Researcher: The target is a bacterial Pleckstrin homology domain-containing protein from Tenacibaculum, possibly just one domain of it: MYGNSQSKVKISDNKVIIFGMYGLELPISNIENIQLSDTIPEIITKTNGFNSGNVKKGYFDLKYFGESHLLINSGNPPYLIISAKNAKKVILNLENAKETKRLFNEIKKQLSL

The starting binder is a nanobody: QVQLQESGGGLVQAGGSLRLSCAASGRTSSLYSMGWFRQAPGKEREFVAAINLRTGETYDADSVKGRFAISRDNAKNTVYLQMNSLKPEDTAVYYCAALEGPGGYYGERPKEYWGQGTQVTVSS

The predicted pose of the binder on its target:
Amino acid sequence: MYGNSQSKVKISDNKVIIFGMYGLELPISNIENIQLSDTIPEIITKTNGFNSGNVKKGYFDLKYFGESHLLINSGNPPYLIISAKNAKKVILNLENAKETKRLFNEIKKQLSL
Amino acid sequence: QVQLQESGGGLVQAGGSLRLSCAASGRTSSLYSMGWFRQAPGKEREFVAAINLRTGETYDADSVKGRFAISRDNAKNTVYLQMNSLKPEDTAVYYCAALEGPGGYYGERPKEYWGQGTQVTVSS
């Protein structure tokens, strides 16, 4: 099992929590929109973080989106894109598409409550 | 406002071990995570290992899994990288980094601090 290199994700205390060096604690009440996309905009430059093969974690300047918080664990679409009030756009995926889609559905459920 | 000082680097034979230390000073109570990166000549800096200072949870890169281990002292202002079964491919400058908080709050990215680096050279 490959748990230490993939971001561990938890929905707890009304937050999306993603563990790791460049982790995320995002209040669900701040989320304005989520979507799944098979692609992400072109990365113009890395601001802070690391980019190693298919893994990209940290802050990157993206075409159209501007500086965004990437938590990309694999080269496997889809990517979950989160737009939030007064925060960087978050782009993430997990090791496989099924896990990423499950997370999207869980967040979507929390937003409807 | 946070300074990071690495130590423990040096020259070691393949198969050997080294322990790197990174001491944080200044306003360290605000730190969220600390970790190790490395950079070999002509390559991009790559992630090695990190620890979440709030939970103690650790994260390792595939390239060092089973050989390197990150840990911390009781005061949570010093982290260590135990490096075992060293290979010539592990030769690099090793940098300590620290992050003041997670993302997700107001549009600023968390403040990030870096040490000056310590050379690790693994001879065959």

With each chain numbered sequentially, where does the binder sit?

Modeller: It covers the target's loop from Phe19 to Gly23 and the following strand, while its CDR3 also reaches the target's Asn48, Tyr59, Glu67 and the loop from Asn86 to Lys88. All structures and outcomes here are computed, not measured.

Researcher: The first round makes Tyr32Glu + Tyr106Glu + Gly107Gln, in the binder's CDR1 and CDR3. What happens?

Modeller: The combination is predicted to be very damaging, leaving no reliable pose. Binder Tyr32 originally rests on target Gly23, Tyr106 grazes target Asn86 and Ala87, and the Gly107 backbone hydrogen-bonds to target Asn86 and Lys88. No single replacement can be blamed.

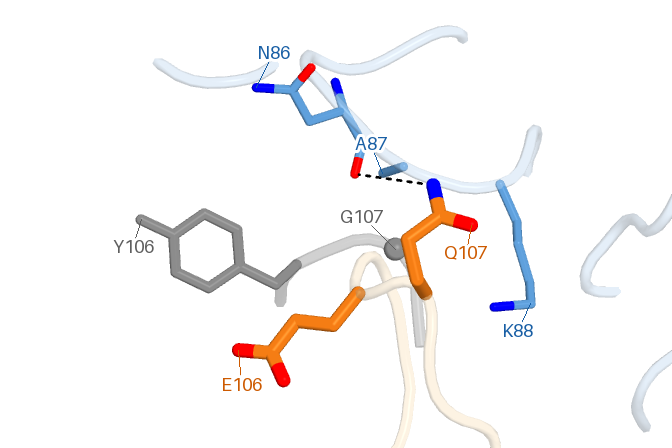
Gly107Gln and Tyr106Glu near target Asn86, Ala87 and Lys88, with old side chains gray, new ones orange and target residues blue. The close-ups each come from a single predicted structure, whose polar contacts are dashed; the text follows the consensus of the predictions, so the two can differ.

Researcher: What about Ser33Asn + Tyr59Ile + Gly107Ser, one in each CDR?

Modeller: Predicted binding is stronger, and this becomes the parent. Binder Ser33 hydrogen-bonds to the backbone of target Met21; the longer asparagine also reaches that of Gly20. Binder position 59 goes from brushing target Asn4 to brushing Ser5, Gln6 and Gly20, while Ser107 keeps glycine's backbone bonds. Binder Tyr32 leaves target Gly23 and hydrogen-bonds to Glu25. The credit cannot be divided among the replacements.

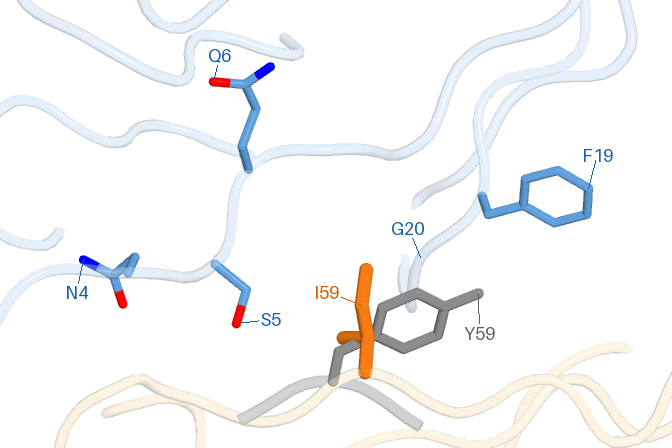
Tyr59Ile beside target Asn4, Ser5, Gln6, Phe19 and Gly20.

Researcher: And Tyr106Asp in CDR3?

Modeller: It is predicted to be tolerated, with no clear gain, so the parent stays. Both residues hydrogen-bond backbone to backbone with target Asn86, which may be why the ring is dispensable.

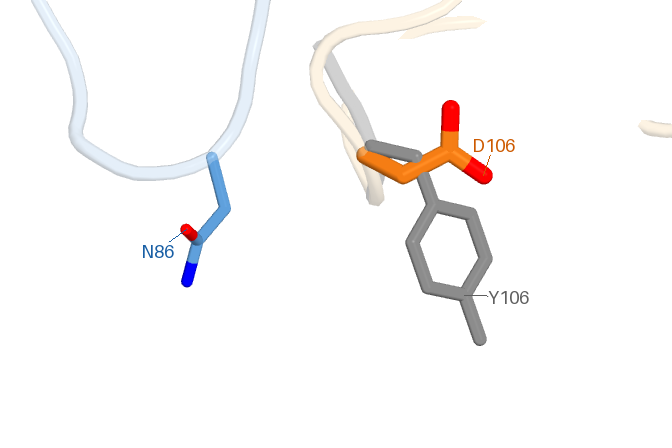
Tyr106Asp beside target Asn86.

Researcher: How does Pro102Met fare in the same loop?

Modeller: Predicted binding is weaker. Methionine keeps proline's packing against target Leu24 and Glu25 and adds Gly23, but binder Tyr32 loses its hydrogen bond to Glu25. Proline's rigidity may help hold these loops in place.

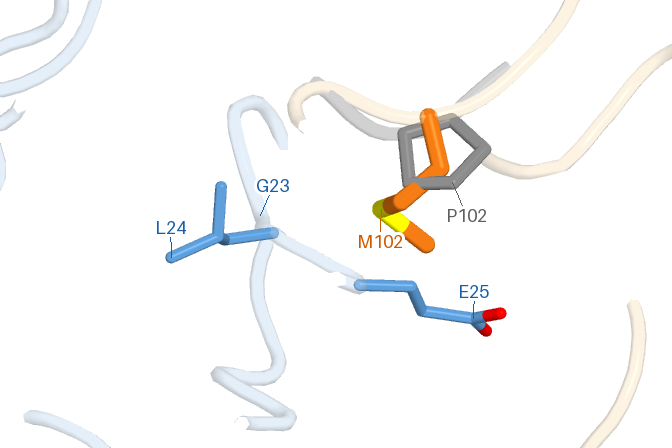
Pro102Met beside target Gly23, Leu24 and Glu25.

Researcher: Next is Leu99Tyr + Gly104Lys + Ser107Arg, all in CDR3.

Modeller: That is predicted to be severely damaging, and no convincing complex forms. In the parent, binder Leu99 lies against target Met21 and Tyr22, Gly104 skims the target strand from Leu24 to Pro27, and Ser107 makes its backbone bonds. Every replacement adds bulk, so crowding is plausible, though its location is unclear.

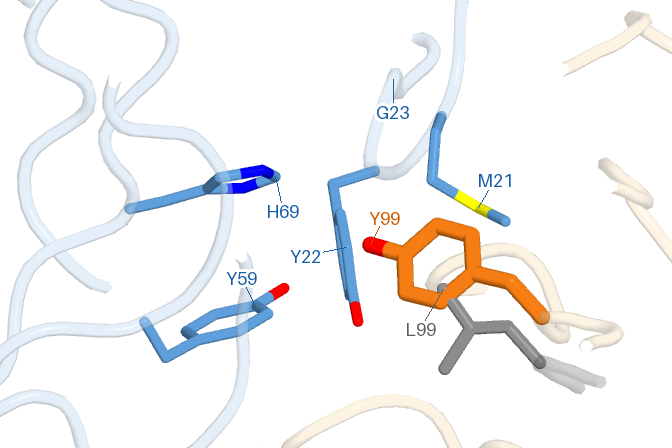
Leu99Tyr with target Met21, Tyr22, Gly23, Tyr59 and His69.

Researcher: What does Leu99Phe do alone?

Modeller: Predicted binding is far weaker, without a dependable pose. Phenylalanine is hydrophobic like leucine, so the likely problem is shape: a broad, rigid ring may not fit against target Met21 and Tyr22.

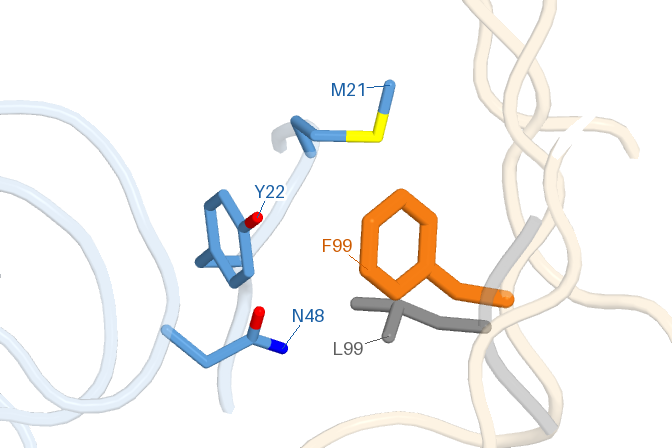
Leu99Phe near target Met21, Tyr22 and Asn48.

Researcher: And Asn33Asp + Tyr106Arg + Glu112Lys, across CDR1 and CDR3?

Modeller: Together they are predicted to be highly damaging; the binder finds no settled position. Aspartate lacks the amide donor that binder Asn33 can offer the target's Gly20 and Met21 backbone. Lysine reverses the charge of binder Glu112, which hydrogen-bonds to target Tyr22 and Asn48. Either could matter, and arginine at 106, beside target Asn86, cannot be excluded.

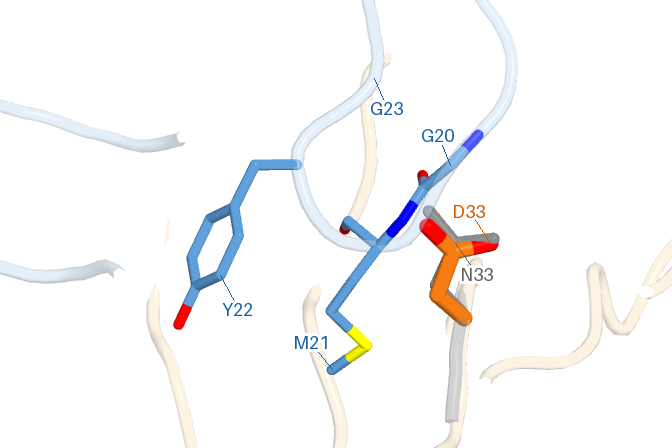
Asn33Asp, laid onto the parent's pose, with target Gly20, Met21, Tyr22 and Gly23.

Researcher: What follows from Ala97Gly + Tyr106Val + Pro110Tyr in CDR3?

Modeller: Predicted binding is much weaker, and the placement is uncertain. In the parent, binder Ala97 grazes target Met21, Tyr106 bonds to the target's Asn86 backbone, and Pro110 rests on target Tyr59. Adding a glycine and removing a proline could loosen the loop, but the effects are not separated.

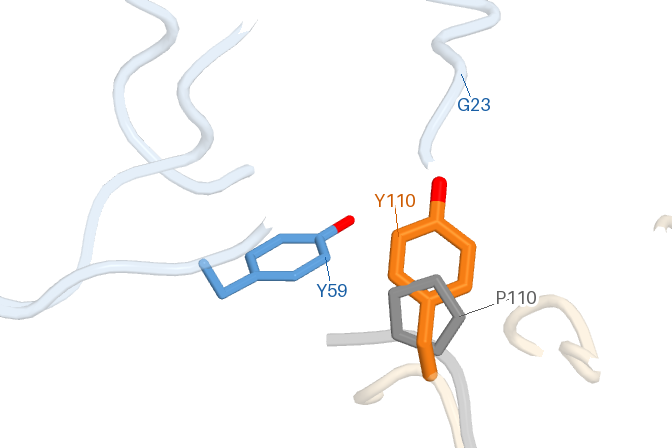
Pro110Tyr, laid onto the parent's pose, with target Gly23 and Tyr59.

Researcher: How about Glu57Pro + Leu99Asn + Tyr105Trp, in CDR2 and CDR3?

Modeller: This set is predicted to be very damaging. Binder position 57 still touches target Phe19, but Asn99 exchanges leucine's packing on target Met21 and Tyr22 for a hydrogen bond to the Met21 backbone. Trp105 keeps target Pro27 while losing tyrosine's contact with Glu25 and hydrogen bond to Lys15. Binder Tyr106 also loses its bond to target Asn86. Any of these losses could contribute.

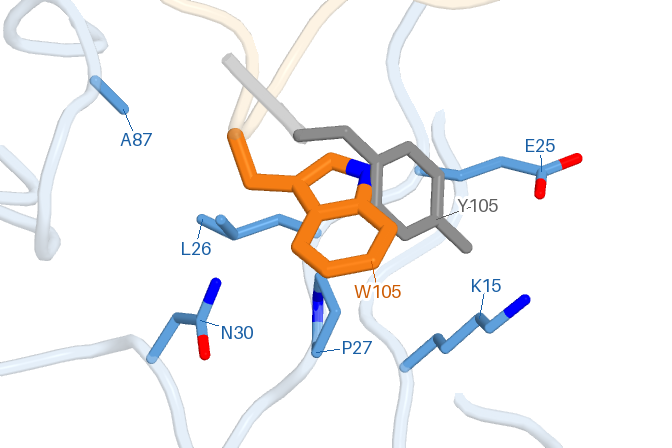
Tyr105Trp among target Lys15, Glu25, Leu26, Pro27, Asn30 and Ala87.

Researcher: And Leu99Glu by itself?

Modeller: Predicted binding is weaker. Glutamate still touches target Met21, but swaps packing on Tyr22 for a hydrogen bond to its backbone, and binder Asn33 loses its bond to the Met21 backbone. A charge probably suits this hydrophobic patch less well than leucine does.

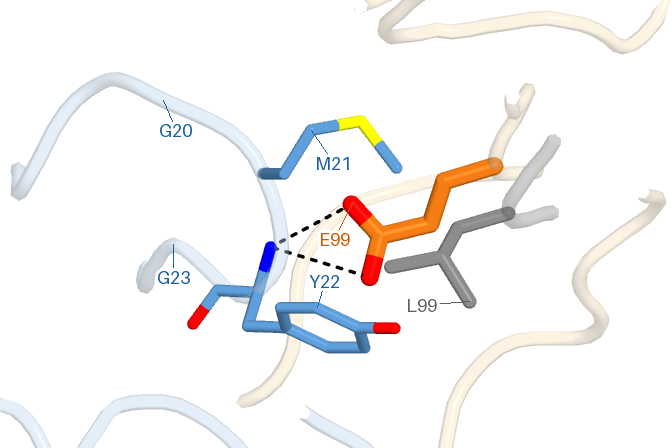
Leu99Glu beside target Gly20, Met21, Tyr22 and Gly23.

Researcher: What comes of Gly104Ser, midway along CDR3?

Modeller: It is predicted to be advantageous and joins the parent. Serine only grazes target Asn30, where glycine skimmed Leu24 to Pro27 and Ala87. Binder Gly103 loses its backbone bonds to target Gly23 and Glu25, and binder Tyr105 its bond to target Lys15. Meanwhile CDR2 gains packing: Asn52 and Thr55 on target Phe19, and Ile59 on target Gln6. The benefit may come from this resettling rather than from serine's own contact.

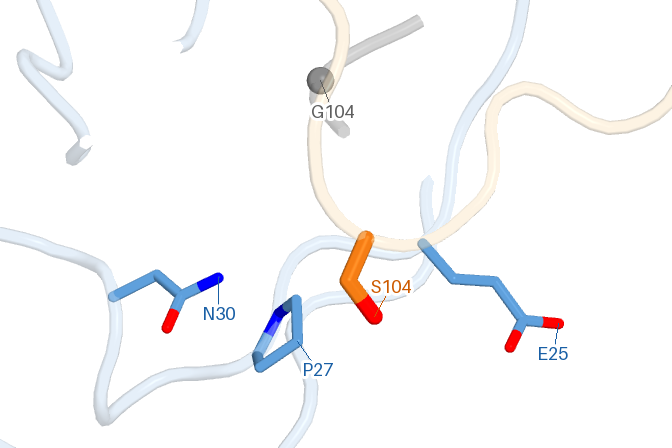
Gly104Ser, with the old binder laid onto the new pose, near target Glu25, Pro27 and Asn30.

Researcher: Then Arg54Lys + Glu108Asn + Arg109Glu, in CDR2 and CDR3?

Modeller: Predicted binding is far weaker, with no trustworthy pose. In the parent, binder Arg54 forms a salt bridge with target Glu25, Glu108 hardly meets target Lys88, and Arg109 pairs with target Glu67 and hydrogen-bonds to Asn48. Glutamate at 109 would face a like charge, making it a reasonable but unisolated suspect.

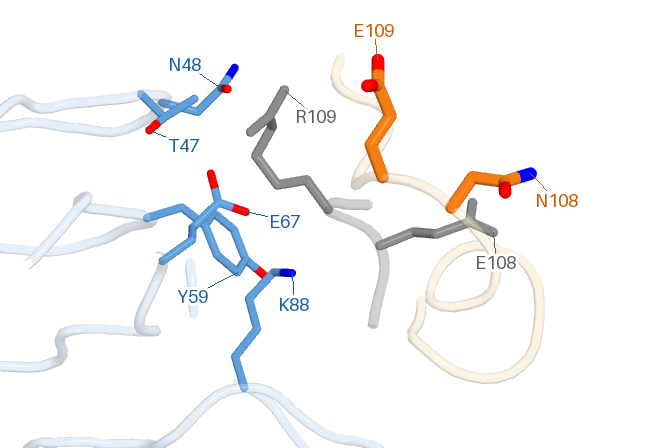
Arg109Glu and Glu108Asn, laid onto the parent's pose, with target Thr47, Asn48, Tyr59, Glu67 and Lys88.

Researcher: What does Leu99Phe do in this newer parent?

Modeller: Again it is predicted to be severely damaging, and no credible pose emerges. Binder Leu99 still nestles against target Met21 and Tyr22, and the changes elsewhere apparently make no room for a ring.

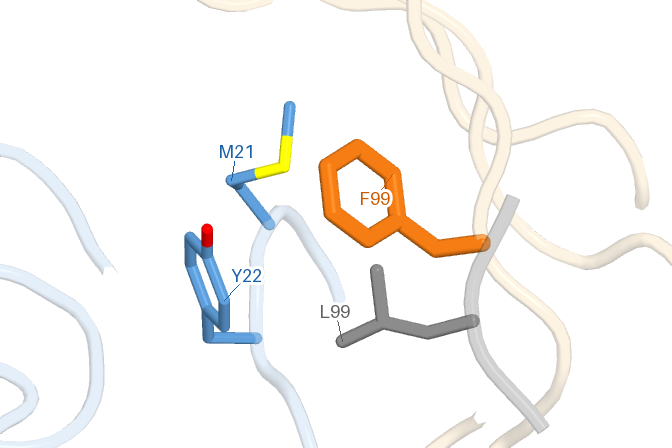
Leu99Phe beside target Met21 and Tyr22.

Researcher: And Ile59Leu + Ser104Tyr + Tyr105Phe, in CDR2 and CDR3?

Modeller: Predicted binding is much weaker. Binder Leu59 keeps target Gln6, Ser7 and Gly20 and gains Ser5, but loses isoleucine's contacts with Lys8 and Phe19. Tyr104 lies on target Leu24 instead of near Asn30. Phe105 finds no steady partner, whereas tyrosine rested on target Asn86. Both loops change, so the cause is unresolved.

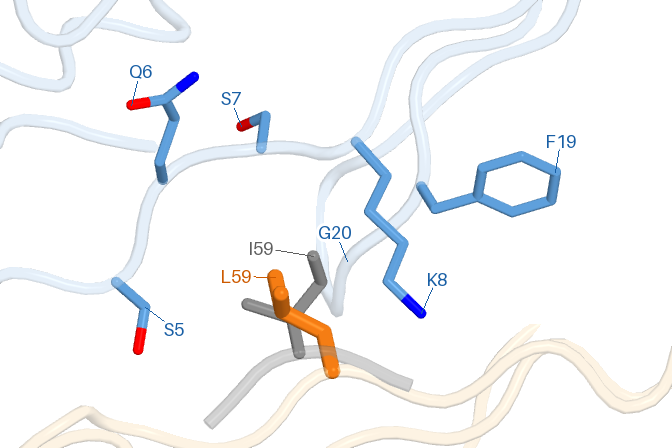
Ile59Leu with target Ser5, Gln6, Ser7, Lys8, Phe19 and Gly20.

Researcher: How does Thr55Val in CDR2 turn out?

Modeller: The replacement is predicted to be advantageous and is carried forward. Both side chains lie against target Phe19. Valine has nearly threonine's shape, with a methyl in place of the hydroxyl, which probably makes a better partner for the nonpolar ring.

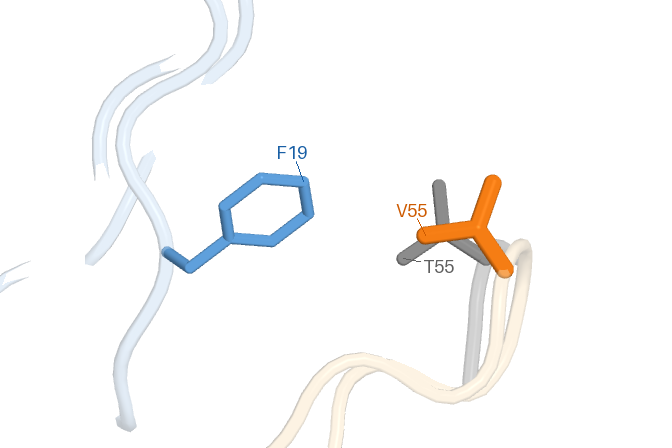
Thr55Val beside target Phe19.

Researcher: What about Gly35Arg, at the end of CDR1?

Modeller: It is predicted to be highly damaging, with no well-defined complex. Binder Gly35 only just touches target Met21. Having no side chain, it may leave space for that methionine, which a long, charged arginine would invade.

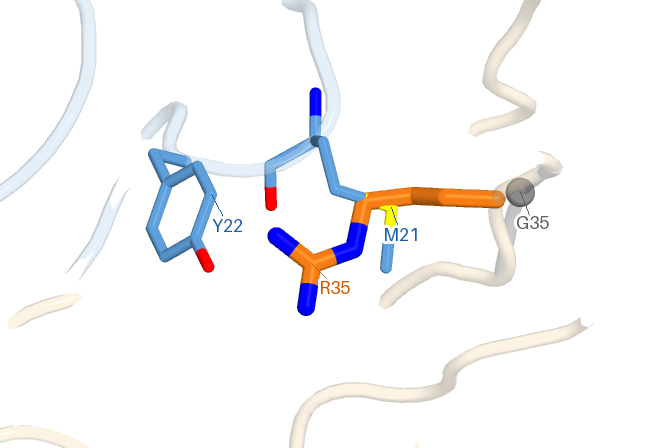
Gly35Arg, laid onto the parent's pose, with target Met21 and Tyr22.

Researcher: And Gly35Phe?

Modeller: Here too predicted binding is far weaker. The ring contacts target Met21 and Tyr22, but the pose shifts. Binder Asn52 picks up target Gly20 and binder Ile59 picks up Met21, while binder Tyr32 loses target Glu25 and Asn33 loses its bond to target Gly20. Since a nonpolar residue also fares badly, bulk seems the shared problem.

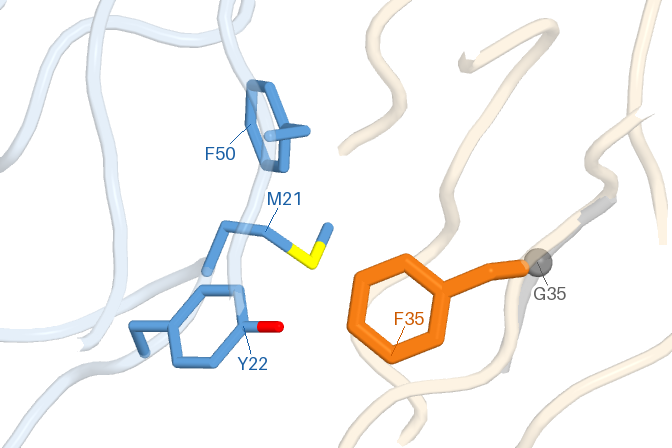
Gly35Phe, with the old binder laid onto the new pose, near target Met21, Tyr22 and Phe50.

Researcher: What happens with Arg109Tyr in CDR3?

Modeller: It is predicted to be very damaging. Tyrosine touches target Thr47, Tyr59, Glu67 and Lys88 and hydrogen-bonds to Glu67, but arginine's salt bridge there and its hydrogen bond to target Asn48 are gone. Broader packing apparently cannot replace a positive charge that also donates hydrogen bonds.

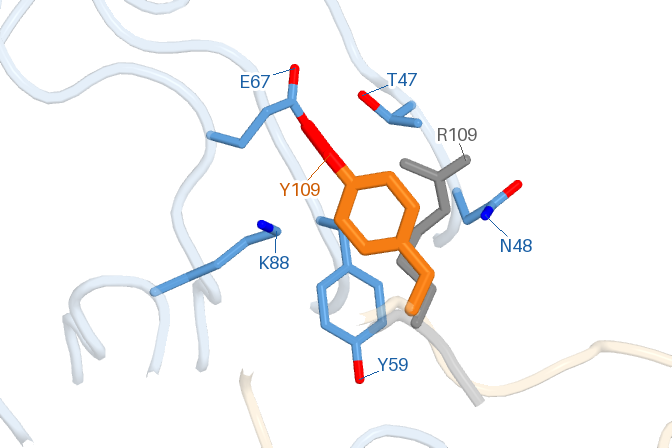
Arg109Tyr among target Thr47, Asn48, Tyr59, Glu67 and Lys88.

Researcher: And Ser107Arg on its own?

Modeller: It is predicted to be tolerated, without improving on the parent, so serine stays. The backbone hydrogen bond to target Lys88 survives, and binder Pro102 gains contact with target Glu25. Position 107 seems to work through its main chain, which suggests that the earlier loss with this replacement owed more to Leu99Tyr or Gly104Lys.

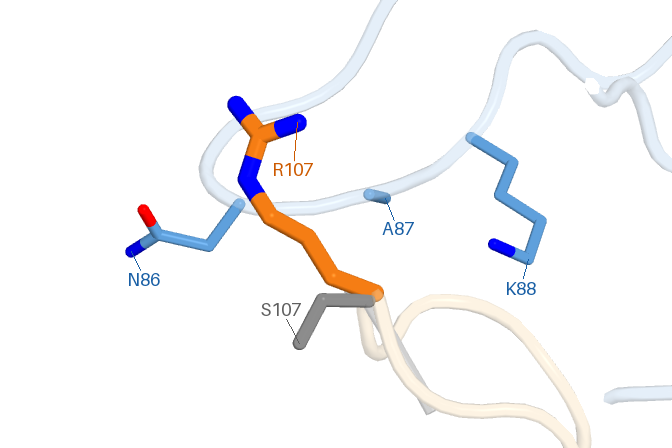
Ser107Arg beside target Asn86, Ala87 and Lys88.

Researcher: Which design is best overall?

Modeller: The one carrying Ser33Asn + Thr55Val + Tyr59Ile + Gly104Ser + Gly107Ser. Its predicted binding is far stronger than the starting design's, and its interface is modelled with confidence.

Its sequence is: QVQLQESGGGLVQAGGSLRLSCAASGRTSSLYNMGWFRQAPGKEREFVAAINLRVGETIDADSVKGRFAISRDNAKNTVYLQMNSLKPEDTAVYYCAALEGPGSYYSERPKEYWGQGTQVTVSS

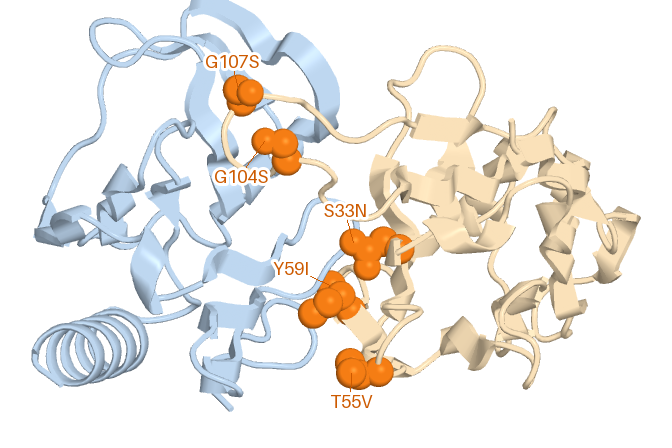
The whole final complex, with the target pale blue, the binder pale orange and side chains that differ from the start as orange spheres.

Researcher: So what does this target want from a binder?

Modeller: The predictions favor a close, hydrophobic fit around target Met21 and Tyr22. On the binder, that means leucine at 99 and glycine at 35, with Ala50 and framework Phe37 on Met21, and Phe37 and Phe47 on target Phe50. Target Phe19 prefers nonpolar valine to threonine at binder position 55. Binder Asn33, bonding to the target loop's backbone, and Ile59, spanning target Gln6 to Lys8 and Phe19, accompany the gains, though their individual worth is unknown.

Around this core, the predictions favor matched polar partners, most clearly binder Arg109 for target Glu67 and Asn48. The best design also sets binder Arg54 and Tyr32 against target Glu25, Glu57 against target Lys8, and Glu112 against target Tyr22 and Asn48. In CDR3, proline is favored at 102 and serine at 104, while 106 and 107 allow some variety.

The changes to avoid are bulk at binder position 35, a ring or negative charge at 99, and loss of arginine at 109. Extra contacts gained by disturbing these positions do not improve predicted binding.